User: What chemical problem does this site on the DUF4286 family protein from Halogeometricum borinquense pose for an antibody Fv?

Target: MKPFDRYVYELTYNVDPEARDEYDAWLAETTAEWLALEQVRGIRSEHTVECAEHDVRLRFEFGSLSNWGAFVTADGTRRRLDQLRRMTDRLEVALWKPAAIPVGAVTVGAESSASE

Starting design: VH: EVQLQESGPSLVKPSQTLSLTCSVTGDPLARLLQSWIRKFPGNKLEYMGYILSGGDTNYHPSLKSRISITRDTSKNQYYLQLNSVTTEDTATYYCASLVEFVWGAGTTVTVSS VL: DIVLTQSPATLSVTPGDSVSLSCRASQSVSSSLHWYQQKSHESPRLLIKYATTLESGIPSRFSGSGSGTDFTLSINSVETEDFGMYFCQQTKTDLWTFGGGTKLEIK

The predicted pose of the binder on its target:
């Protein structure tokens, strides 16, 4: 049995304080739009509470590089990311292929993974 | 705009290791996914592998035992290493950003005694 | 491996002719099929992405059609700068593959 493929596109950034209200509206509207796309498997947004270089980590999950490529090159996606760039600084991007979780692994807790 | 440029030796002896460098400038999307492709005499193209910005790699199964793709993110450089070459590895080698569909100029490598 | 079969291998035409180039996949690639042109001593140039989308800056005489396993690149009224090699590529799977190419040459 083979684990499914998973690719994570990650954006990290600081939201300009003067743009906070605009950003909050943008995030709600844009993630709803993006989650409706067939190529996007999931979206997760996390806020850093420690002394970190970035305030926000926005992660997209894809089942294939083809879906990721179609997403990032779409005109609508480019427009929304341009809006994000104007409301933030230190925007960085990364693409990962996380380790697959083996099918039949009996425990999510075998990795000691879920606790924060 | 994205620009990619390959560099490395044009002649490699059989059994040696072929080492090439891809230098990338421009759009940050090009840094997320970088690929190596080669064109044999006779115009056959072969995808060799990719590396993601996170360091993950994927290699063509026929090359998996002798290929290595690595990167240096501080220099925006990507490296191809192909071990134990034979005359059948004679080709033009390209680096490419296949999400943006942009290719480097290519570098021709001959494997010969 | 998804095998892409291009036909014909060579197509000899006169400028002004309209032509169609075929790419057939061994299994469905949905719309993850792209077309390139490569002239002598140049790198490949993207013409059509995702089966039907014309790349910015490419003349409108180029068009793409098809989905699944059967794809066509059409050139309406071939011009002298269009002669060269044409390749299809699939990116449906992470093991990307290319067709064997079609050479478009002057008659």
């Amino acid at each position: 049995m083979k684990p499914f493929d998973r690719y994570v596109y990650e954006l990290t950034y600081n939201v300009d304080p003067e743009a906070r209200d605009e950003y909050d509206a943008w995030l709600a509207e844009t993630t709803a739009e993006w989650l409706a796309l067939e190529q996007v498997r999931g979206i997760r947004s996390e806020h850093t509470v420690e002394c970190a270089e970035h305030d926000v980590r926005l992660r997209f999950e894809f089942g294939s590089l083809s879906n990721w490529g179609a997403f990032v090159t779409a005109d609508g996606t480019r427009r929304r990311l341009d809006q994000l760039r104007r409301m933030t600084d230190r925007l960085e991007v990364a693409l990962w292929k996380p380790a697959a979780i083996p099918v039949g692994a009996v425990t999510v807790g075998a990795e000691s993974s879920a606790s924060e | 705009e994205v620009q990619l440029q390959e560099s490395g030796p044009s002649l490699v002896k059989p059994s040696q290791t072929l080492s090439l460098t891809c230098s990338v400038t421009g759009d940050p999307l090009a840094r997320l996914l970088q690929s190596w492709i080669r064109k044999f005499p006779g115009n056959k193209l072969e995808y060799m592998g990719y590396i993601l910005s996170g360091g993950d790699t994927n290699y063509h199964p026929s090359l998996k035992s002798r290929i290595s793709i690595t990167r240096d993110t501080s220099k925006n450089q990507y490296y191809l290493q192909l071990n134990s070459v034979t005359t059948e590895d004679t080709a033009t080698y390209y680096c490419a950003s296949l999400v943006e569909f942009v290719w480097g100029a290519g570098t021709t490598v001959t494997v010969s005694s | 491996d998804i095998v892409l079969t291009q036909s014909p291998a060579t197509l000899s035409v006169t400028p002004g002719d309209s032509v169609s180039l075929s790419c057939r996949a061994s299994q469905s690639v949905s719309s993850s099929l792209h077309w390139y042109q490569q002239k002598s001593h140049e790198s490949p140039r993207l013409l059509i992405k995702y089966a039907t989308t014309l790349e910015s800056g490419i003349p409108s005489r180029f068009s793409g059609s098809g989905s699944g396993t059967d794809f066509t690149l059409s050139i309406n009224s071939v011009e002298t700068e269009d002669f060269g090699m044409y390749f299809c590529q699939q990116t449906k799977t992470d093991l990307w593959t290319f067709g064997g190419g079609t050479k478009l040459e002057i008659k």

Model: The site combines a helical face, carrying L65 and W68, with a strand running through V93, L95 and W96. A binder has to cover these hydrophobic groups while satisfying nearby backbone and charges.

Every structure and binding outcome here is computed, not measured. Numbering is sequential along each chain; binder residues are marked VH or VL, and the rest are the target's. Each design is compared with the template, the best so far.

User: VH L52 in CDR-H2 rests against L95, W96 and K97. What does L52→Q do?

Model: The modelled interface deteriorates sharply. No reliable placement emerges, so new contacts cannot be described. A polar amide probably suits this largely hydrophobic patch poorly.

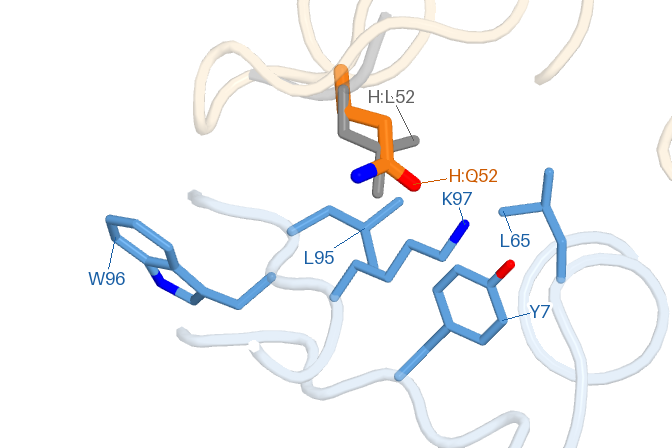
VH L52→Q near target Y7, L65, L95, W96 and K97, with the old side chain gray, the new one orange and target residues blue. Only one of the repeated predictions is pictured each time, with dashes for its possible hydrogen bonds; the text goes by what most predictions agree on, which may be fewer bonds.

User: Next door, VH S53 hydrogen-bonds to the L95 backbone. What about S53→T?

Model: Computed binding goes down. Threonine touches A94 but loses the hydrogen bond, and VH L52 and VH D56 also lose contacts along the strand. The added methyl may keep the hydroxyl from reaching its partner.

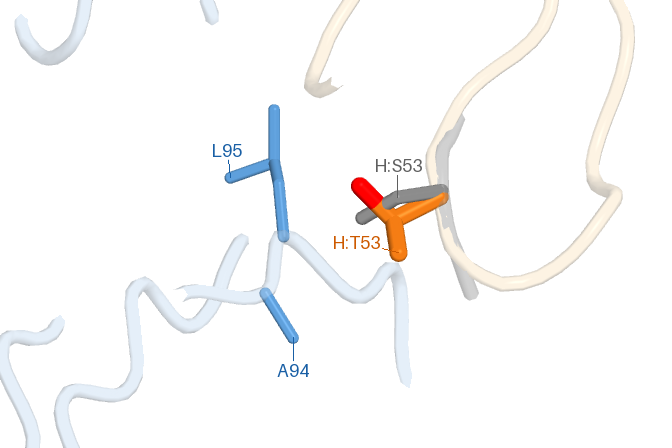
VH S53→T beside target A94 and L95.

User: VH Q34 in CDR-H1 has no steady target contact. How does Q34→I fare?

Model: It is predicted to bind better and becomes the template. Isoleucine makes no steady contact either, while VH L29 leaves V72 and VH L52 leaves K97. The contacts don't explain the gain; better packing within the antibody is one possibility.

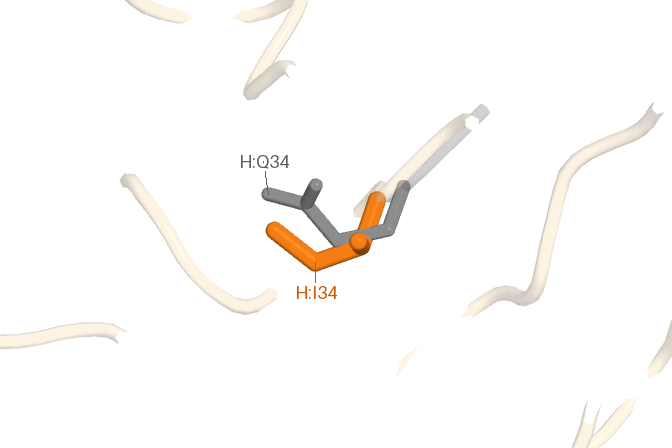
VH Q34→I, with no target residue close enough to draw.

User: VL S32 in CDR-L1 hydrogen-bonds to S66. What happens with S32→K?

Model: The predicted effect is negative, even though lysine lies against S66 and hydrogen-bonds to both it and N67. Fitting a long, flexible side chain here may cost more than those bonds return.

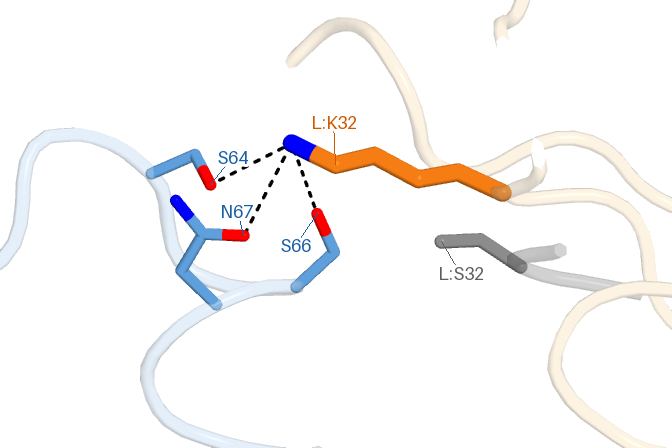
VL S32→K with target S64, S66 and N67.

User: What if VH S53, with its bond to the L95 backbone, is edited S53→V?

Model: Computed binding goes down steeply. Valine touches A94 and cannot form the bond; VH L52 loses L65 and W96, and VH D56 no longer lies against K97. Like threonine, valine branches close to the backbone and probably crowds the strand, but it also lacks a hydroxyl.

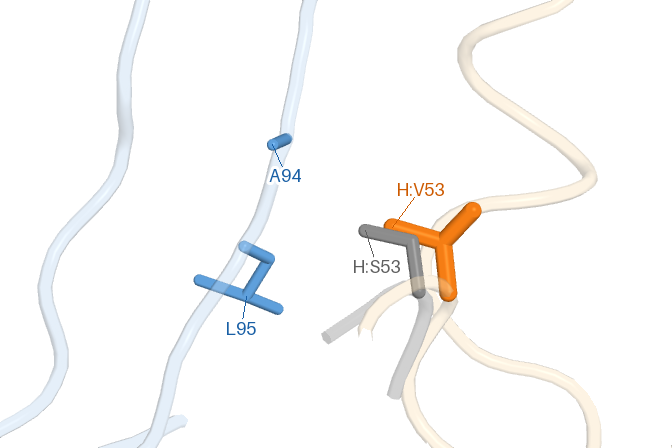
VH S53→V beside target A94 and L95.

User: VL T52 in CDR-L2 makes no lasting contact with the target. What does T52→S do?

Model: The prediction is essentially unchanged, so the template stays. Serine also stays clear of the target, suggesting that the methyl matters little.

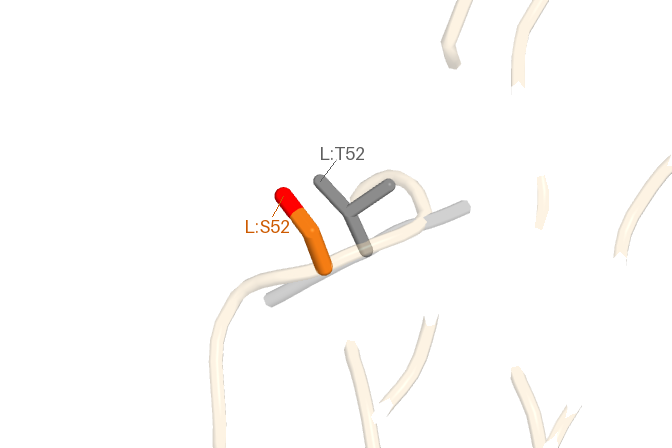
VL T52→S, with no target residue near enough to show.

User: And S32→L at VL S32, the hydrogen-bond partner of S66?

Model: This edit is computed to be unfavorable. Leucine touches S66 without bonding, and VL Y50 loses its hold on A70, though VH L29 and VH D56 gain contacts. Since lysine keeps a bond and also falls short, size may be the shared problem.

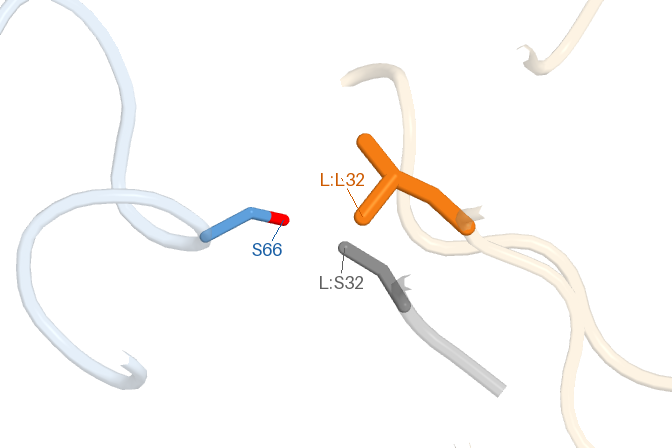
VL S32→L next to target S66.

User: VL L95 in CDR-L3 has no steady partner on the target. What about L95→N?

Model: Computed binding holds about level, and the edit is not kept. Asparagine finds no partner either, which probably explains why the change in polarity matters so little.

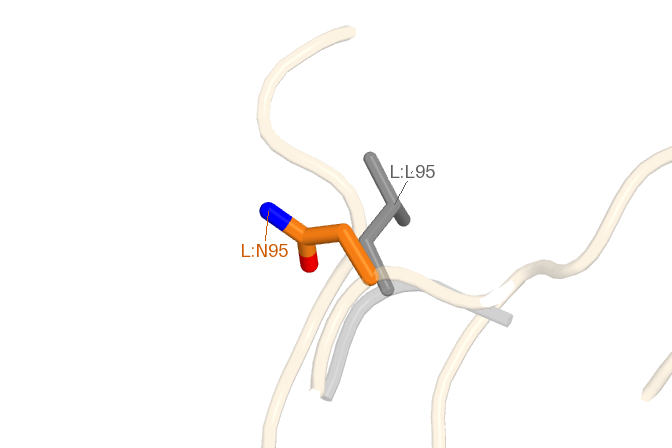
VL L95→N, with no target residue within drawing range.

User: VL Y50 in CDR-L2 lies against G69 and A70 and hydrogen-bonds to their backbone. How does Y50→H compare?

Model: The predicted effect is neutral, and tyrosine stays. Histidine keeps the A70 contact and bonds to T73 instead, while VL K49 gains a bond to the T73 backbone. One set of polar contacts seems to compensate for another.

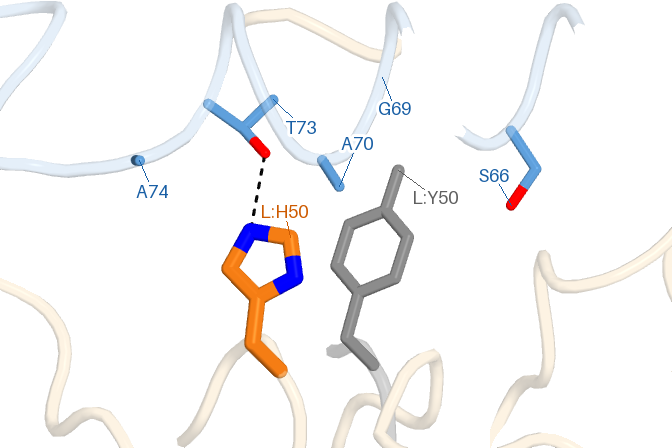
VL Y50→H with target S66, G69, A70, T73 and A74.

User: In this template, VH L52 touches L65, L95 and W96. What does L52→D do?

Model: It is predicted to bind far worse, and the model settles on no trustworthy arrangement. Burying a carboxylate there is probably costly. Together with glutamine, this suggests that the position needs a nonpolar side chain.

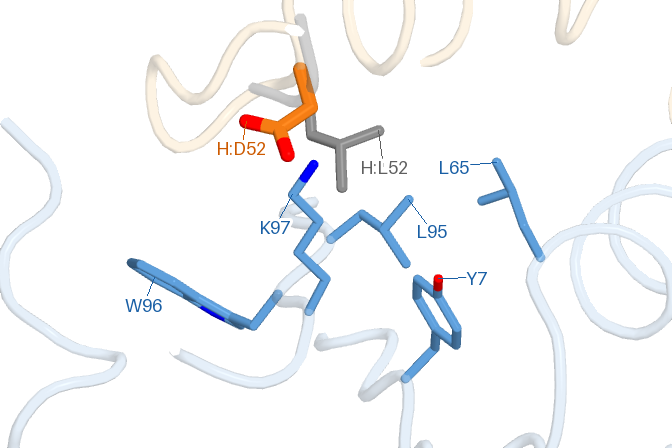
VH L52→D near target Y7, L65, L95, W96 and K97.

User: VH P28 in CDR-H1 only grazes V93. What comes of P28→I?

Model: The modelled interface improves, making this the new template. Isoleucine nestles against L91 and V93, although VH L52 loses L65 and VL S32 loses its bond to S66. The gain likely comes from covering hydrophobic surface that proline scarcely reaches.

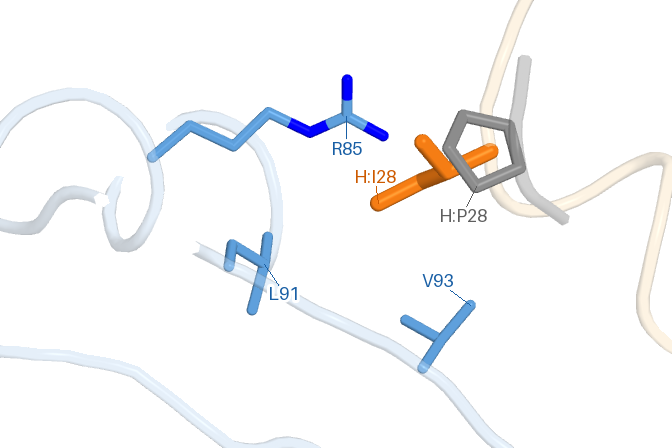
VH P28→I with target R85, L91 and V93.

User: VH L98 in CDR-H3 has no consistent target contact. What about L98→F?

Model: Computed binding goes up, and the edit is carried forward. Phenylalanine reaches W68 and G69, the VL S32 bond to S66 returns, and VL K49 forms a salt bridge with D75. The ring plausibly fills space over the helix, where glycine leaves room.

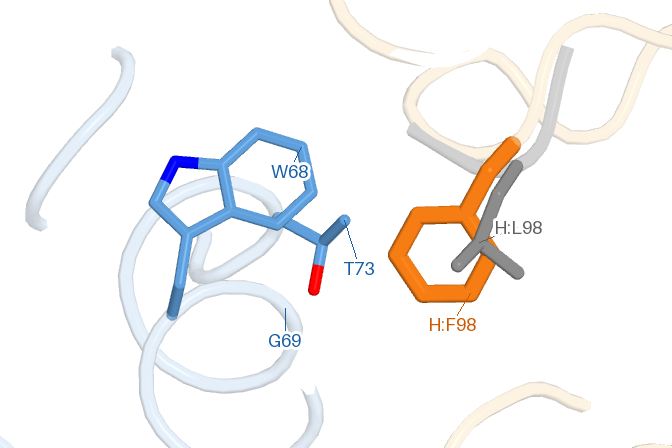
VH L98→F with target W68, G69 and T73.

User: VH L33 in CDR-H1 sits against L65 and W68. How does L33→Y fare?

Model: The predicted effect is strongly negative. Tyrosine touches the same residues, but VH D27 loses its salt bridge with R85, VH I28 loses L91 and VH L29 loses L81. The bulkier ring may displace the loop, outweighing contacts gained by VH L52 and VL D94.

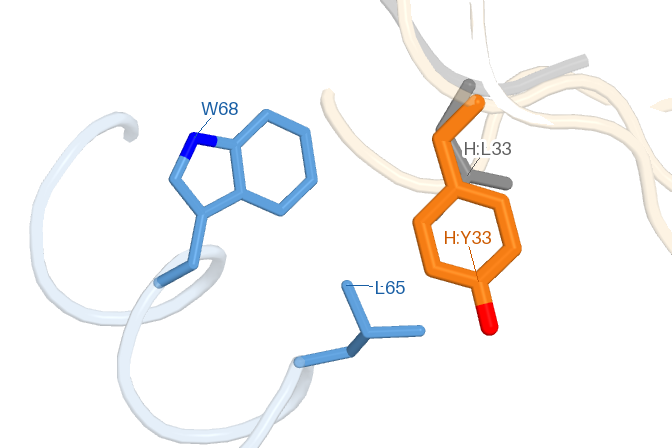
VH L33→Y beside target L65 and W68.

User: VH F101 in CDR-H3 leans on T73. What does F101→S do?

Model: Predicted binding hardly moves, so the template stands. Serine gives up T73, while VL Y50 picks up contact with G69. The ring's contact seems to contribute little.

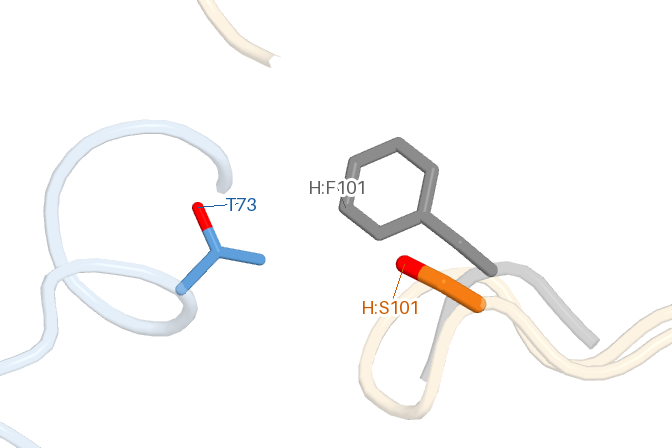
VH F101→S near target T73.

User: VH D56 in CDR-H2 touches K97 and hydrogen-bonds to its backbone. What about D56→E?

Model: The modelled interface is about as good as before, and aspartate stays. Glutamate keeps both interactions and also touches W96. Either length apparently lets the carboxylate reach the backbone.

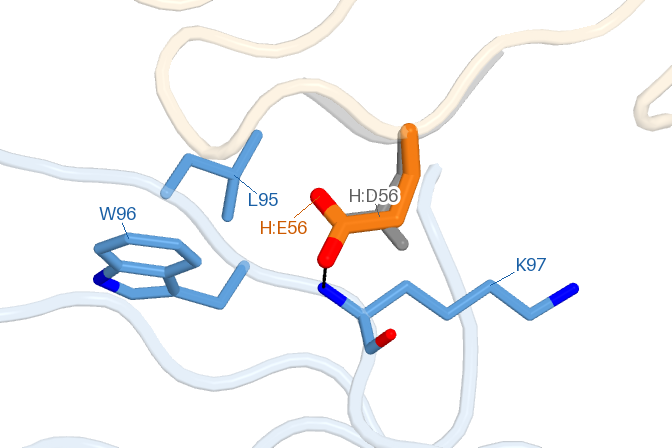
VH D56→E with target L95, W96 and K97.

User: VL T91 in CDR-L3 just brushes S66. What happens with T91→A?

Model: There is no appreciable change in computed binding, and the edit is not kept. Alanine is just as marginal a neighbor of S66, so threonine probably adds little there.

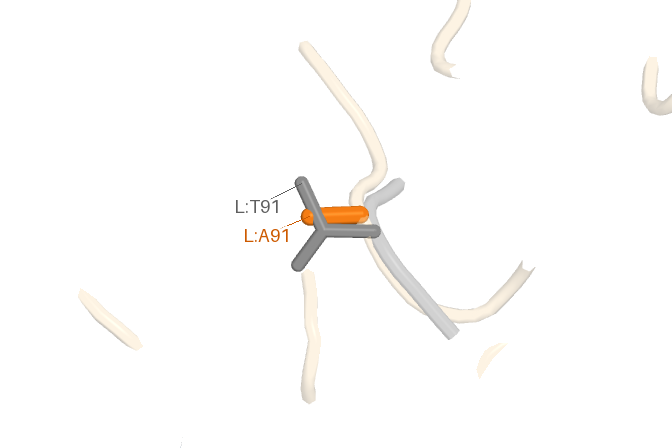
VL T91→A, with no target residue close enough to appear.

User: Which design comes out best overall?

Model: The template carrying VH Q34→I, VH P28→I and VH L98→F. It is predicted to bind far better than the start, and its interface is modelled with confidence.

Final design: VH: EVQLQESGPSLVKPSQTLSLTCSVTGDILARLLISWIRKFPGNKLEYMGYILSGGDTNYHPSLKSRISITRDTSKNQYYLQLNSVTTEDTATYYCASFVEFVWGAGTTVTVSS VL: DIVLTQSPATLSVTPGDSVSLSCRASQSVSSSLHWYQQKSHESPRLLIKYATTLESGIPSRFSGSGSGTDFTLSINSVETEDFGMYFCQQTKTDLWTFGGGTKLEIK

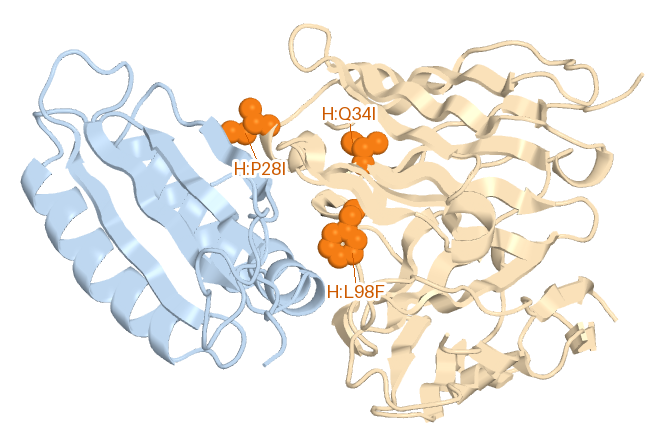
The whole final complex, with the target pale blue, the binder pale orange and the side chains that differ from the start as orange spheres.

User: So what does this target want from a binder?

Model: The predictions favor hydrophobic coverage of both helix and strand: VH I28 on L91 and V93, VH L33 on L65 and W68, VH L52 on L95 and W96, and the ring of VH F98 over W68 and G69. VH L32 bridges helix and strand, though no edit tests it. Isoleucine at VH 34 is favored without a steady target contact.

They also favor small polar residues at close approaches: VH S53, which joins VH G54 in bonding to the L95 backbone, and VL S32 at S66. Either acid serves at VH 56, and tyrosine or histidine at VL 50. Salt bridges link VH D27 to R85, VH E100 to R78 and VL K49 to D75, but their individual worth is untested.

The predictions argue against polar or charged residues at VH 52, branching at VH 53, tyrosine's bulk at VH 33 and long side chains at VL 32, even when these add contacts.